Student: The target is pEK499-p136, a HEPN domain-containing protein from Alphaproteobacteria, possibly just one domain of it. The binder has 89 residues.

Target: MEIDRNTIEGFARRVRKNLDFMIVARENDEDIHIVTQLTCSLLGLIVFPYGHFRRVGFLDFKTLSLDDLVEDGWPAWAFHVGESESLDKHLSHLRNALSHRRVCFSSDNRSLAGVEVTFWDRPNEKAPDNWSASIDGAGLLEFVERLSTLIDSRA

Starting binder: DELVEEAYELLEELEEVGETLDEDKYMKIAGKMMVKLNKLLMEILEKQKESGDEDDEEIKELKEAHKKIIEKFMDSMLSFMDRIEEENN

The predicted pose of the binder on its target:
């Protein structure tokens, strides 16, 4: 089943528009709600634009090192268990974490930079966690912005 | 609340279109949901500004609805994409 590229670009454009609003709005509210919506935006980018382009062979982030991306200005993640070899693997862990509701936010804090989001993954429900990473809300916002831009530039 | 009702209507639409495995149509509706979620967030922020009362029951209900709708939308996206990937295998 073919998908219209204008539909993919339209979705990515709407995510970016929402991000621009969230940047402007952050001073007016508890940033946990902004971070909750950011995780939704992140998932949408992973499953739709990236998921589609990866399936058809147009995008492959397996060769993109997170360390190299950080050197290029991407936000850094704090790894508590394991690590992500590549952006592709990192996104796979995030998708798995979100699918099983393995995400938590720090205690009540009123600034975006003060909210910490932790994701974790495991091979199955009975196994110990094999991957865990955290990022603050400002970092998550920037990560979603850079991911959206990267997808647009390589699609 | 009108935005909440509209968001639930979009969730129903996503379920219906999801059964067809039409990725293009699904993604168009998913884009509308992203816009709706942002508008709901804006409504919550505006009401908090007007009220100033953190214990306002209407605001608490909107916050819970926003979170619940996001969770349902994320589940829908994951379920839909799992089915698309199964068909392509």
């Amino acid at each position: 089943m073919e998908i219209d590229r204008n539909t993919i670009e339209g979705f990515a454009r709407r995510v970016r528009k929402n991000l621009d609003f969230m940047i402007v709005a952050r001073e007016n509210d508890e940033d946990i709600h902004i971070v909750t919506q950011l995780t939704c935006s992140l998932l949408g980018l992973i499953v739709f634009p990236y998921g589609h382009f990866r399936r058809v062979g147009f995008l492959d982030f397996k060769t993109l090192s997170l360390d190299d991306l950080v050197e290029d200005g991407w936000p850094a993640w704090a790894f508590h268990v394991g690590e992500s070899e590549s952006l592709d693997k990192h996104l796979s862990h995030l998708r798995n974490a979100l699918s099983h509701r393995r995400v938590c936010f720090s205690s009540d804090n009123r600034s975006l930079a003060g909210v910490e989001v932790t994701f974790w993954d495991r091979p199955n429900e009975k196994a110990p966690d094999n991957w865990s990473a955290s990022i603050d809300g400002a970092g998550l916002l920037e990560f979603v912005e850079r991911l959206s831009t990267l997808i647009d530039s390589r699609a | 609340d009108e935005l909440v009702e509209e968001a639930y209507e979009l969730l129903e639409e996503l379920e219906e279109v999801g059964e067809t495995l039409d990725e293009d149509k699904y993604m168009k509706i998913a884009g509308k949901m992203m816009v709706k979620l942002n508008k709901l967030l804006m409504e919550i922020l505006e009401k908090q500004k007007e009220s100033g009362d953190e214990d306002d029951e209407e605001i608490k209900e909107l916050k819970e609805a926003h979170k619940k709708i996001i969770e349902k939308f994320m589940d829908s996206m994951l379920s839909f994409m799992d089915r698309i990937e199964e068909e392509n295998n």

What is the site like?

Tutor: It is mostly helical, with nonpolar residues such as F11, F21, L43 and F48 alongside polar Q37 and several arginines. The binder's second and third helices lie against it. All structures and binding outcomes here are computed, and none has experimental support.

Student: The first trial changes the binder's G to S at position 31 and M to E at position 81. G31 grazes target F11 and R14, while M81 rests on target V47 and F48. What happens to the bound state?

Tutor: It is predicted to be greatly destabilised, with no reliable pose. A charge probably suits that nonpolar patch poorly, though serine may also crowd the interface. We keep the starting binder as the working design.

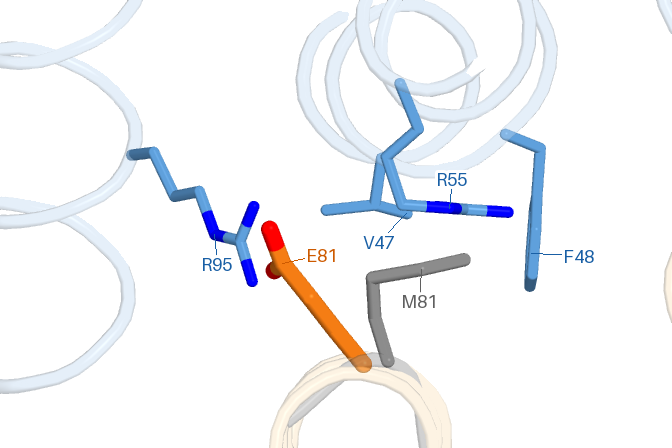
M to E at position 81, overlaid on the earlier pose near target V47 and F48, with the old side chain gray, the new one orange and target residues blue. Dashes in these pictures mark polar contacts in a single prediction; a bond that most other predictions lack is treated as absent in the text.

Student: Next come D to E at position 22, E to D at position 23 and G to A at position 31. D22 brushes target M1, E23 contacts target I3 and forms a salt bridge with R55, and G31 is as before. Do we lose affinity?

Tutor: Yes, predicted affinity falls sharply, and the complex is uncertain. Aspartate may not reach target R55, or position 31 may lack room for even a methyl group. We discard these mutations.

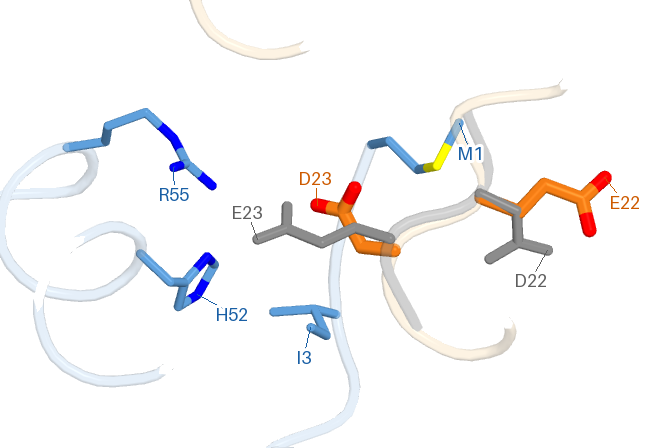
D to E at position 22 and E to D at position 23, overlaid on the earlier pose near target M1, I3 and R55.

Student: Take E to W at position 23, K to Y at position 63 and E to G at position 85. Binder E23 and E85 pair with target R55 and R95, and K63 lies against target H33. Would this hurt the grip?

Tutor: Yes, modelled binding is far weaker, without a trustworthy pose, so we drop the variant. Removing the partners of those arginines plausibly contributes, as might placing a flexible glycine in a helix.

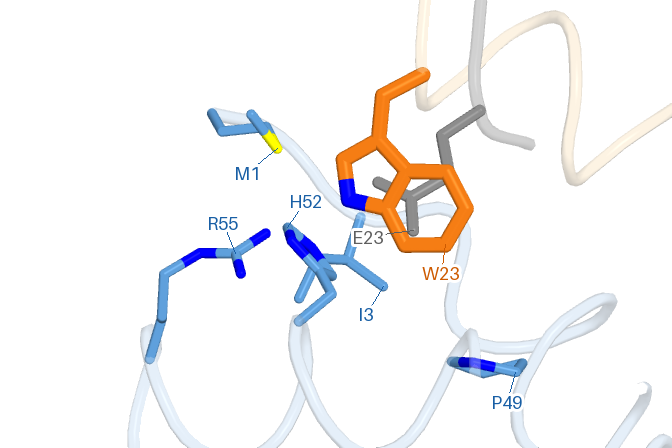
E to W at position 23, with target I3, H52 and R55.

Student: What about L to M at position 41 and M to A at position 81? L41 contacts target Q37, and M81 covers target V47 and F48. In a word?

Tutor: Improvement, in the prediction, so this becomes the working design. M41 reaches target M22 and I34, and A81 keeps target V47, although binder M42 loses target F21. Flexible methionine may fit its nonpolar neighbours well, or alanine may relieve crowding; neither is tested alone.

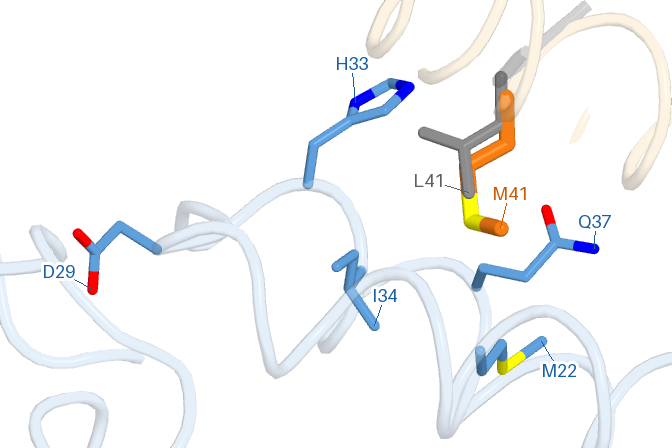
L to M at position 41, with target M22, I34 and Q37.

Student: Now L to I at position 45 and A to L at position 81. L45 currently meets target E30, and A81 meets target V47. Does binding improve or worsen?

Tutor: It is predicted to worsen greatly, and we keep neither. Both retain their contacts, with I45 adding target A25 and L81 adding target R95, so the contacts do not explain the decline.

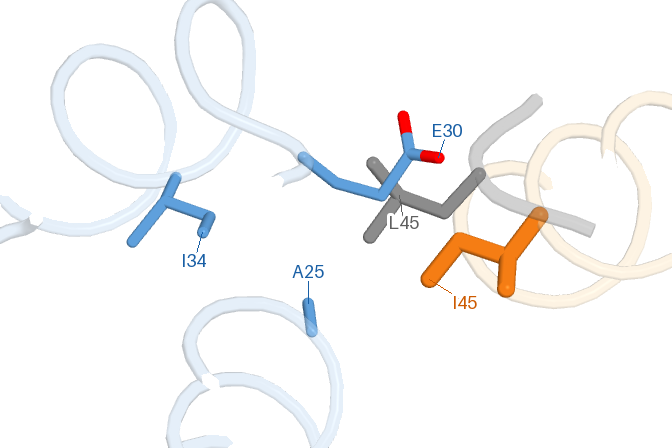
L to I at position 45, with target A25, E30 and I34.

Student: Consider K to Q at position 49, K to R at position 63 and E to Q at position 85. K49 has no lasting partner, K63 touches target H33, and E85 pairs with target R95. How does the bound state respond?

Tutor: It is destabilised in the model, so the working design stays. Q49 remains unpartnered, R63 forms a salt bridge with target D31, and binder M41 gains target H33, but Q85 only skims target R55. Losing the charge pair with R95 may outweigh the gains.

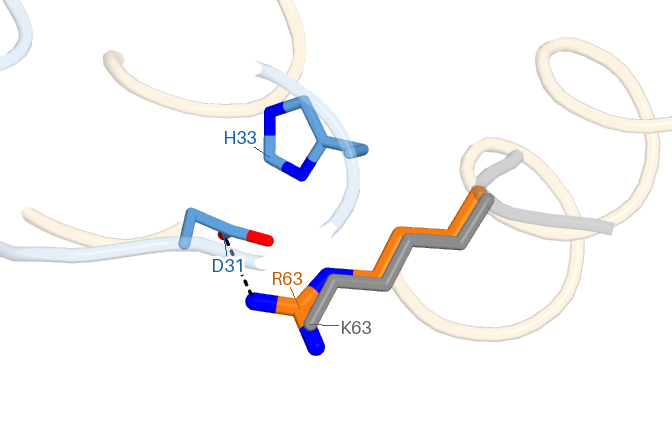
K to R at position 63, with target D31 and H33.

Student: Suppose we make E to N at position 23 and M to V at position 27. E23 meets target I3 and R55, while M27 spans target I3, T7, I8, F11 and F48. Is affinity lost?

Tutor: No, predicted affinity rises, and both carry forward. N23 gives up the salt bridge, keeps target I3 and hydrogen bonds to the backbone of target M1. V27 keeps its neighbours except target I8, and binder M34 loses target S41. Compact valine may sit more comfortably here, but the credit could belong to either mutation.

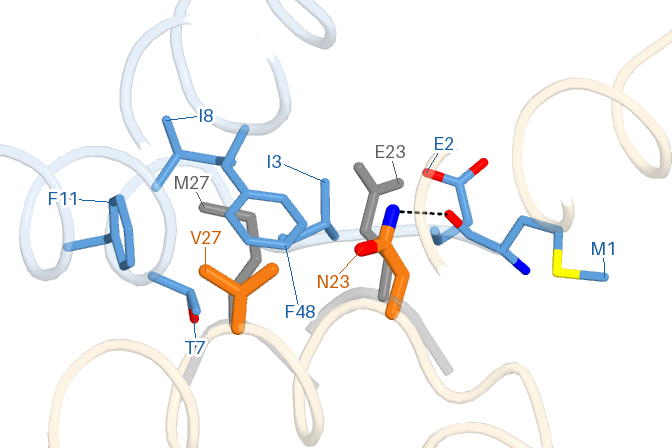
M to V at position 27 and E to N at position 23, with target M1, I3, T7, F11 and F48.

Student: Next are A to F at position 30, L to Q at position 37 and F to E at position 80. A30 sits against target F11, L37 lightly touches target Q37 and C40, and F80 meets target F48. Does the grip suffer?

Tutor: Yes, severely in the prediction, which finds no dependable pose. F30 may collide with target F11, and E80 replaces an aromatic contact with a charge. We keep none of them.

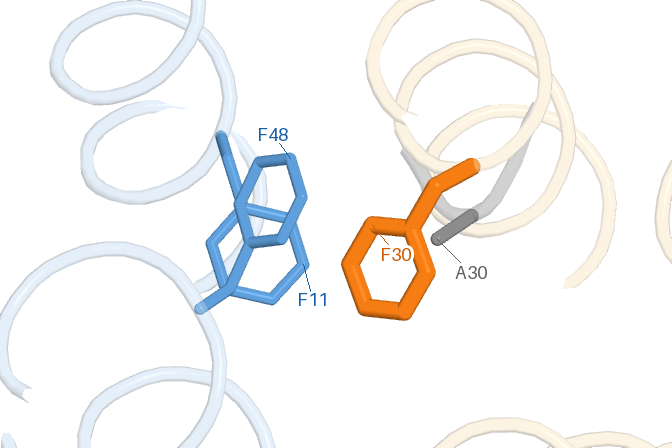
A to F at position 30, with target F11 and F48.

Student: Then Y to V at position 26 and M to L at position 34. Y26 leans on target F48. M34 contacts target F11, V15 and C40, and its backbone hydrogen bonds to target N18. Your verdict?

Tutor: Decline. The predicted loss is large and the pose unreliable, so we discard both. Valine may fall short of target F48, and branched leucine may not fit where slender methionine does.

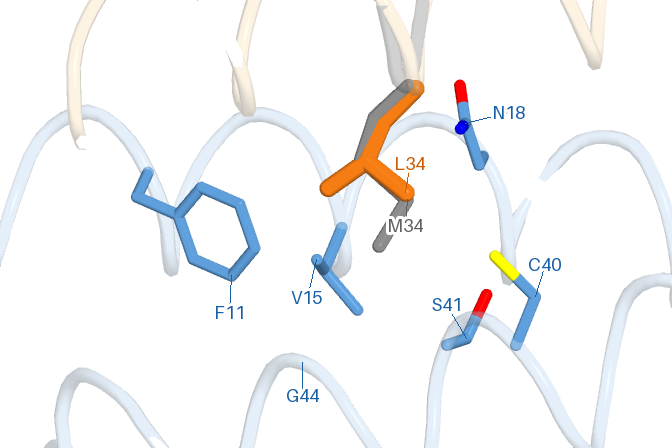
M to L at position 34, overlaid on the earlier pose near target F11, V15, N18 and C40.

Student: How about G to F at position 31, M to V at position 34 and M to T at position 74? G31 and M34 flank target F11, and M74 contacts target C40, L43 and L98. Better or worse?

Tutor: Far worse, as computed, with no convincing complex, so the working design stands. Shortening the methionines probably leaves gaps. Serine, alanine and phenylalanine at position 31 all appear in poor variants, suggesting a tight space, though each comes with other mutations.

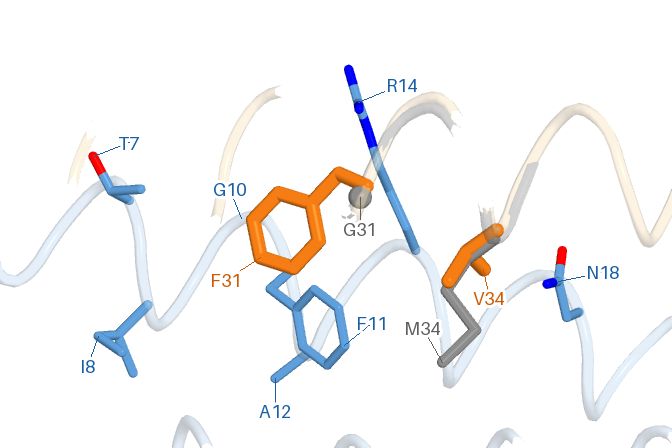
G to F at position 31 and M to V at position 34, overlaid on the earlier pose near target F11, R14 and N18.

Student: Take E to D at position 85 and E to A at position 87. E85 pairs with target R95, and E87 touches target M1. How would you characterise the bound state?

Tutor: It is essentially unaltered in the prediction, and we adopt neither. D85 pairs with target R55 and R95, A87 still touches target M1, and binder E54 loses its salt bridge with target R110. Charge may matter more than length at position 85.

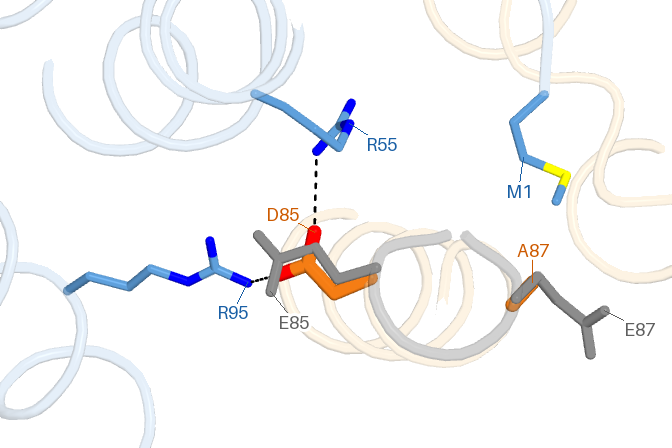
E to D at position 85 and E to A at position 87, with target M1, R55 and R95.

Student: Now N to E at position 23, V to S at position 35 and M to L at position 41. N23 meets target M1 and I3, V35 rests against target R14, and M41 contacts target F21, I34 and Q37. Do we lose affinity?

Tutor: No, we are predicted to gain it, and this becomes the working design. E23 recovers target R55, S35 hydrogen bonds to target R14, and L41 contacts target F21, M22 and Q37. A hydroxyl plausibly suits arginine better than valine does, though serine is not tested alone. Positions 23 and 41 return to their starting residues, so neither N23 nor M41 seems essential.

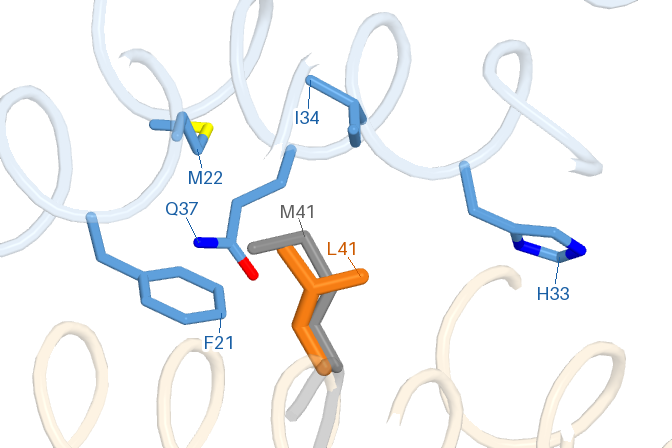
M to L at position 41, with target F21, M22, I34 and Q37.

Student: What of L to F at position 37 and F to M at position 73? L37 grazes target Q37 and C40, and F73 lies against target C40. Would they hurt the grip?

Tutor: Yes, modelled binding weakens drastically and no pose is credible, so both are dropped. The mutations may upset how binder positions 37 and 73 fit together around target C40.

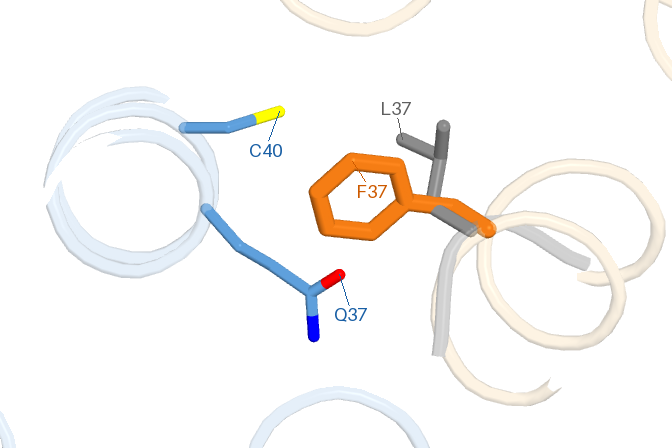
L to F at position 37, overlaid on the earlier pose near target Q37 and C40.

Student: Next, L to I at position 37 and L to E at position 78. L37 is as before, and L78 contacts target L43 and S99. The consequence?

Tutor: Decline, predicted to be steep, with the pose unresolved. A carboxylate beside target L43 is a likely cost, although isoleucine's different branching could contribute. We keep both leucines.

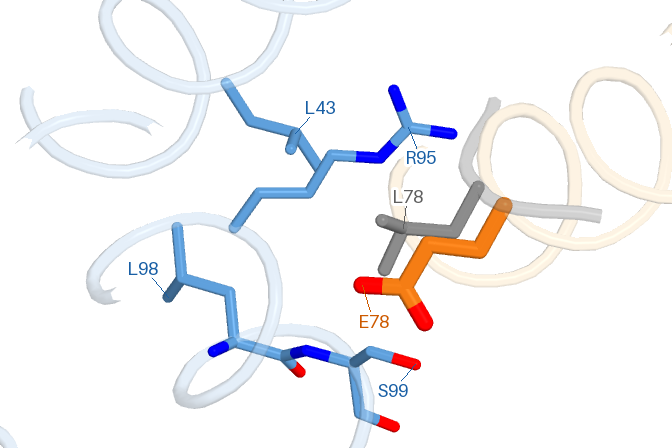
L to E at position 78, overlaid on the earlier pose near target L43, L98 and S99.

Student: Consider M to S at position 42, F to Y at position 73 and M to E at position 77. M42 touches target F21, F73 touches target C40, and M77 covers target L43, G44 and F48. Does this improve or worsen binding?

Tutor: It greatly worsens predicted binding, so we discard it. S42 keeps target F21, but Y73 leaves target C40 and only brushes S41 and L45. E77 loses target L43 while hydrogen bonding to the backbone of target L45. Binder E23 and D24 also lose target I3. Polar groups on this nonpolar surface probably disturb the wider fit.

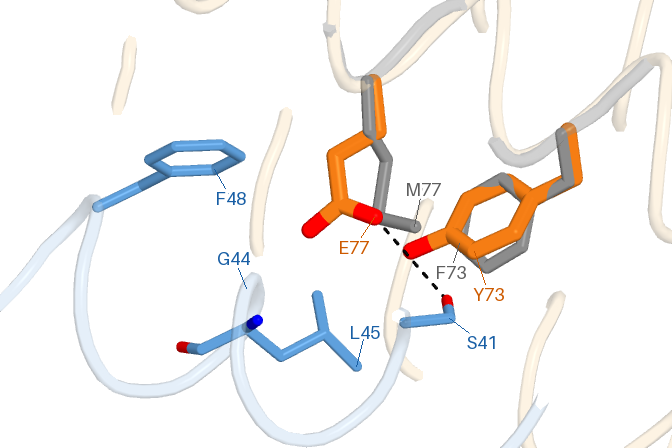
F to Y at position 73 and M to E at position 77, with the old binder overlaid on the new pose near target S41, G44, L45 and F48.

Student: And D to E at position 24 with L to R at position 37? D24 contacts target I3 and hydrogen bonds to target T7 and the backbone of D4, while L37 skims target Q37 and C40. What becomes of the bound state?

Tutor: It is strongly destabilised in the model, and we keep neither. The pose shifts, neither new residue finds a stable partner, and binder M34 and S35 lose their hydrogen bonds to target N18 and R14. Glutamate may overshoot aspartate's partners. Every replacement of binder L37 accompanies a large predicted loss, so it may support the binder's own helices, but it never changes alone.

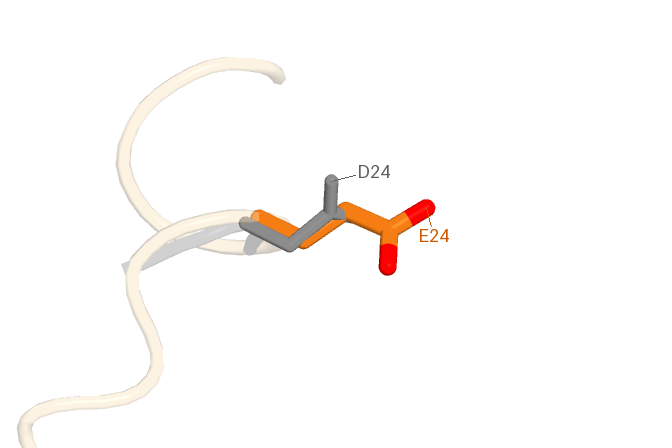
D to E at position 24, with the old binder overlaid on the new pose and no target residue close enough to draw.

Student: Which design is best overall?

Tutor: The one from trial twelve, with a confident modelled interface and far better predicted binding than the start. Its net mutations are M to V at position 27, V to S at position 35 and M to A at position 81.

Final binder: DELVEEAYELLEELEEVGETLDEDKYVKIAGKMMSKLNKLLMEILEKQKESGDEDDEEIKELKEAHKKIIEKFMDSMLSFADRIEEENN

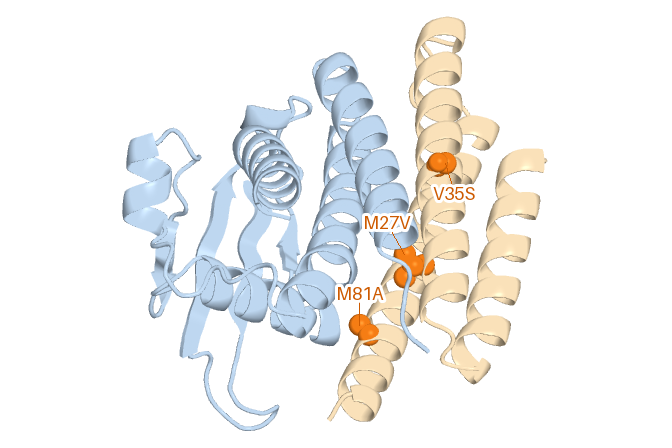
The final complex, with the target pale blue, the binder pale orange and side chains that differ from the start as orange spheres.

Student: So what does this target want from a binder?

Tutor: The predictions favor a closely fitted nonpolar centre. Binder Y26, V27, M34 and F80 cover the region of target F11 and F48, while I70, F73, M74, M77 and L78 cover that of target C40 and L43. Binder L41, M42 and L45 surround target F21. Small residues appear to suit binder positions 30, 31 and 81, and leucine position 37.

Around that centre, they favor hydrogen bonds from binder D24 to target T7, S35 to target R14, and N38 and H66 to target Q37. Acidic binder residues at positions 23, 54, 75, 82 and 85 meet the target's arginines, though asparagine also serves at 23.

They argue against charges at binder positions 77, 78, 80 and 81, any side chain at 31, branching at 34 and loss of the acid at 85. Because mutations always come in groups, each single-position preference remains an inference.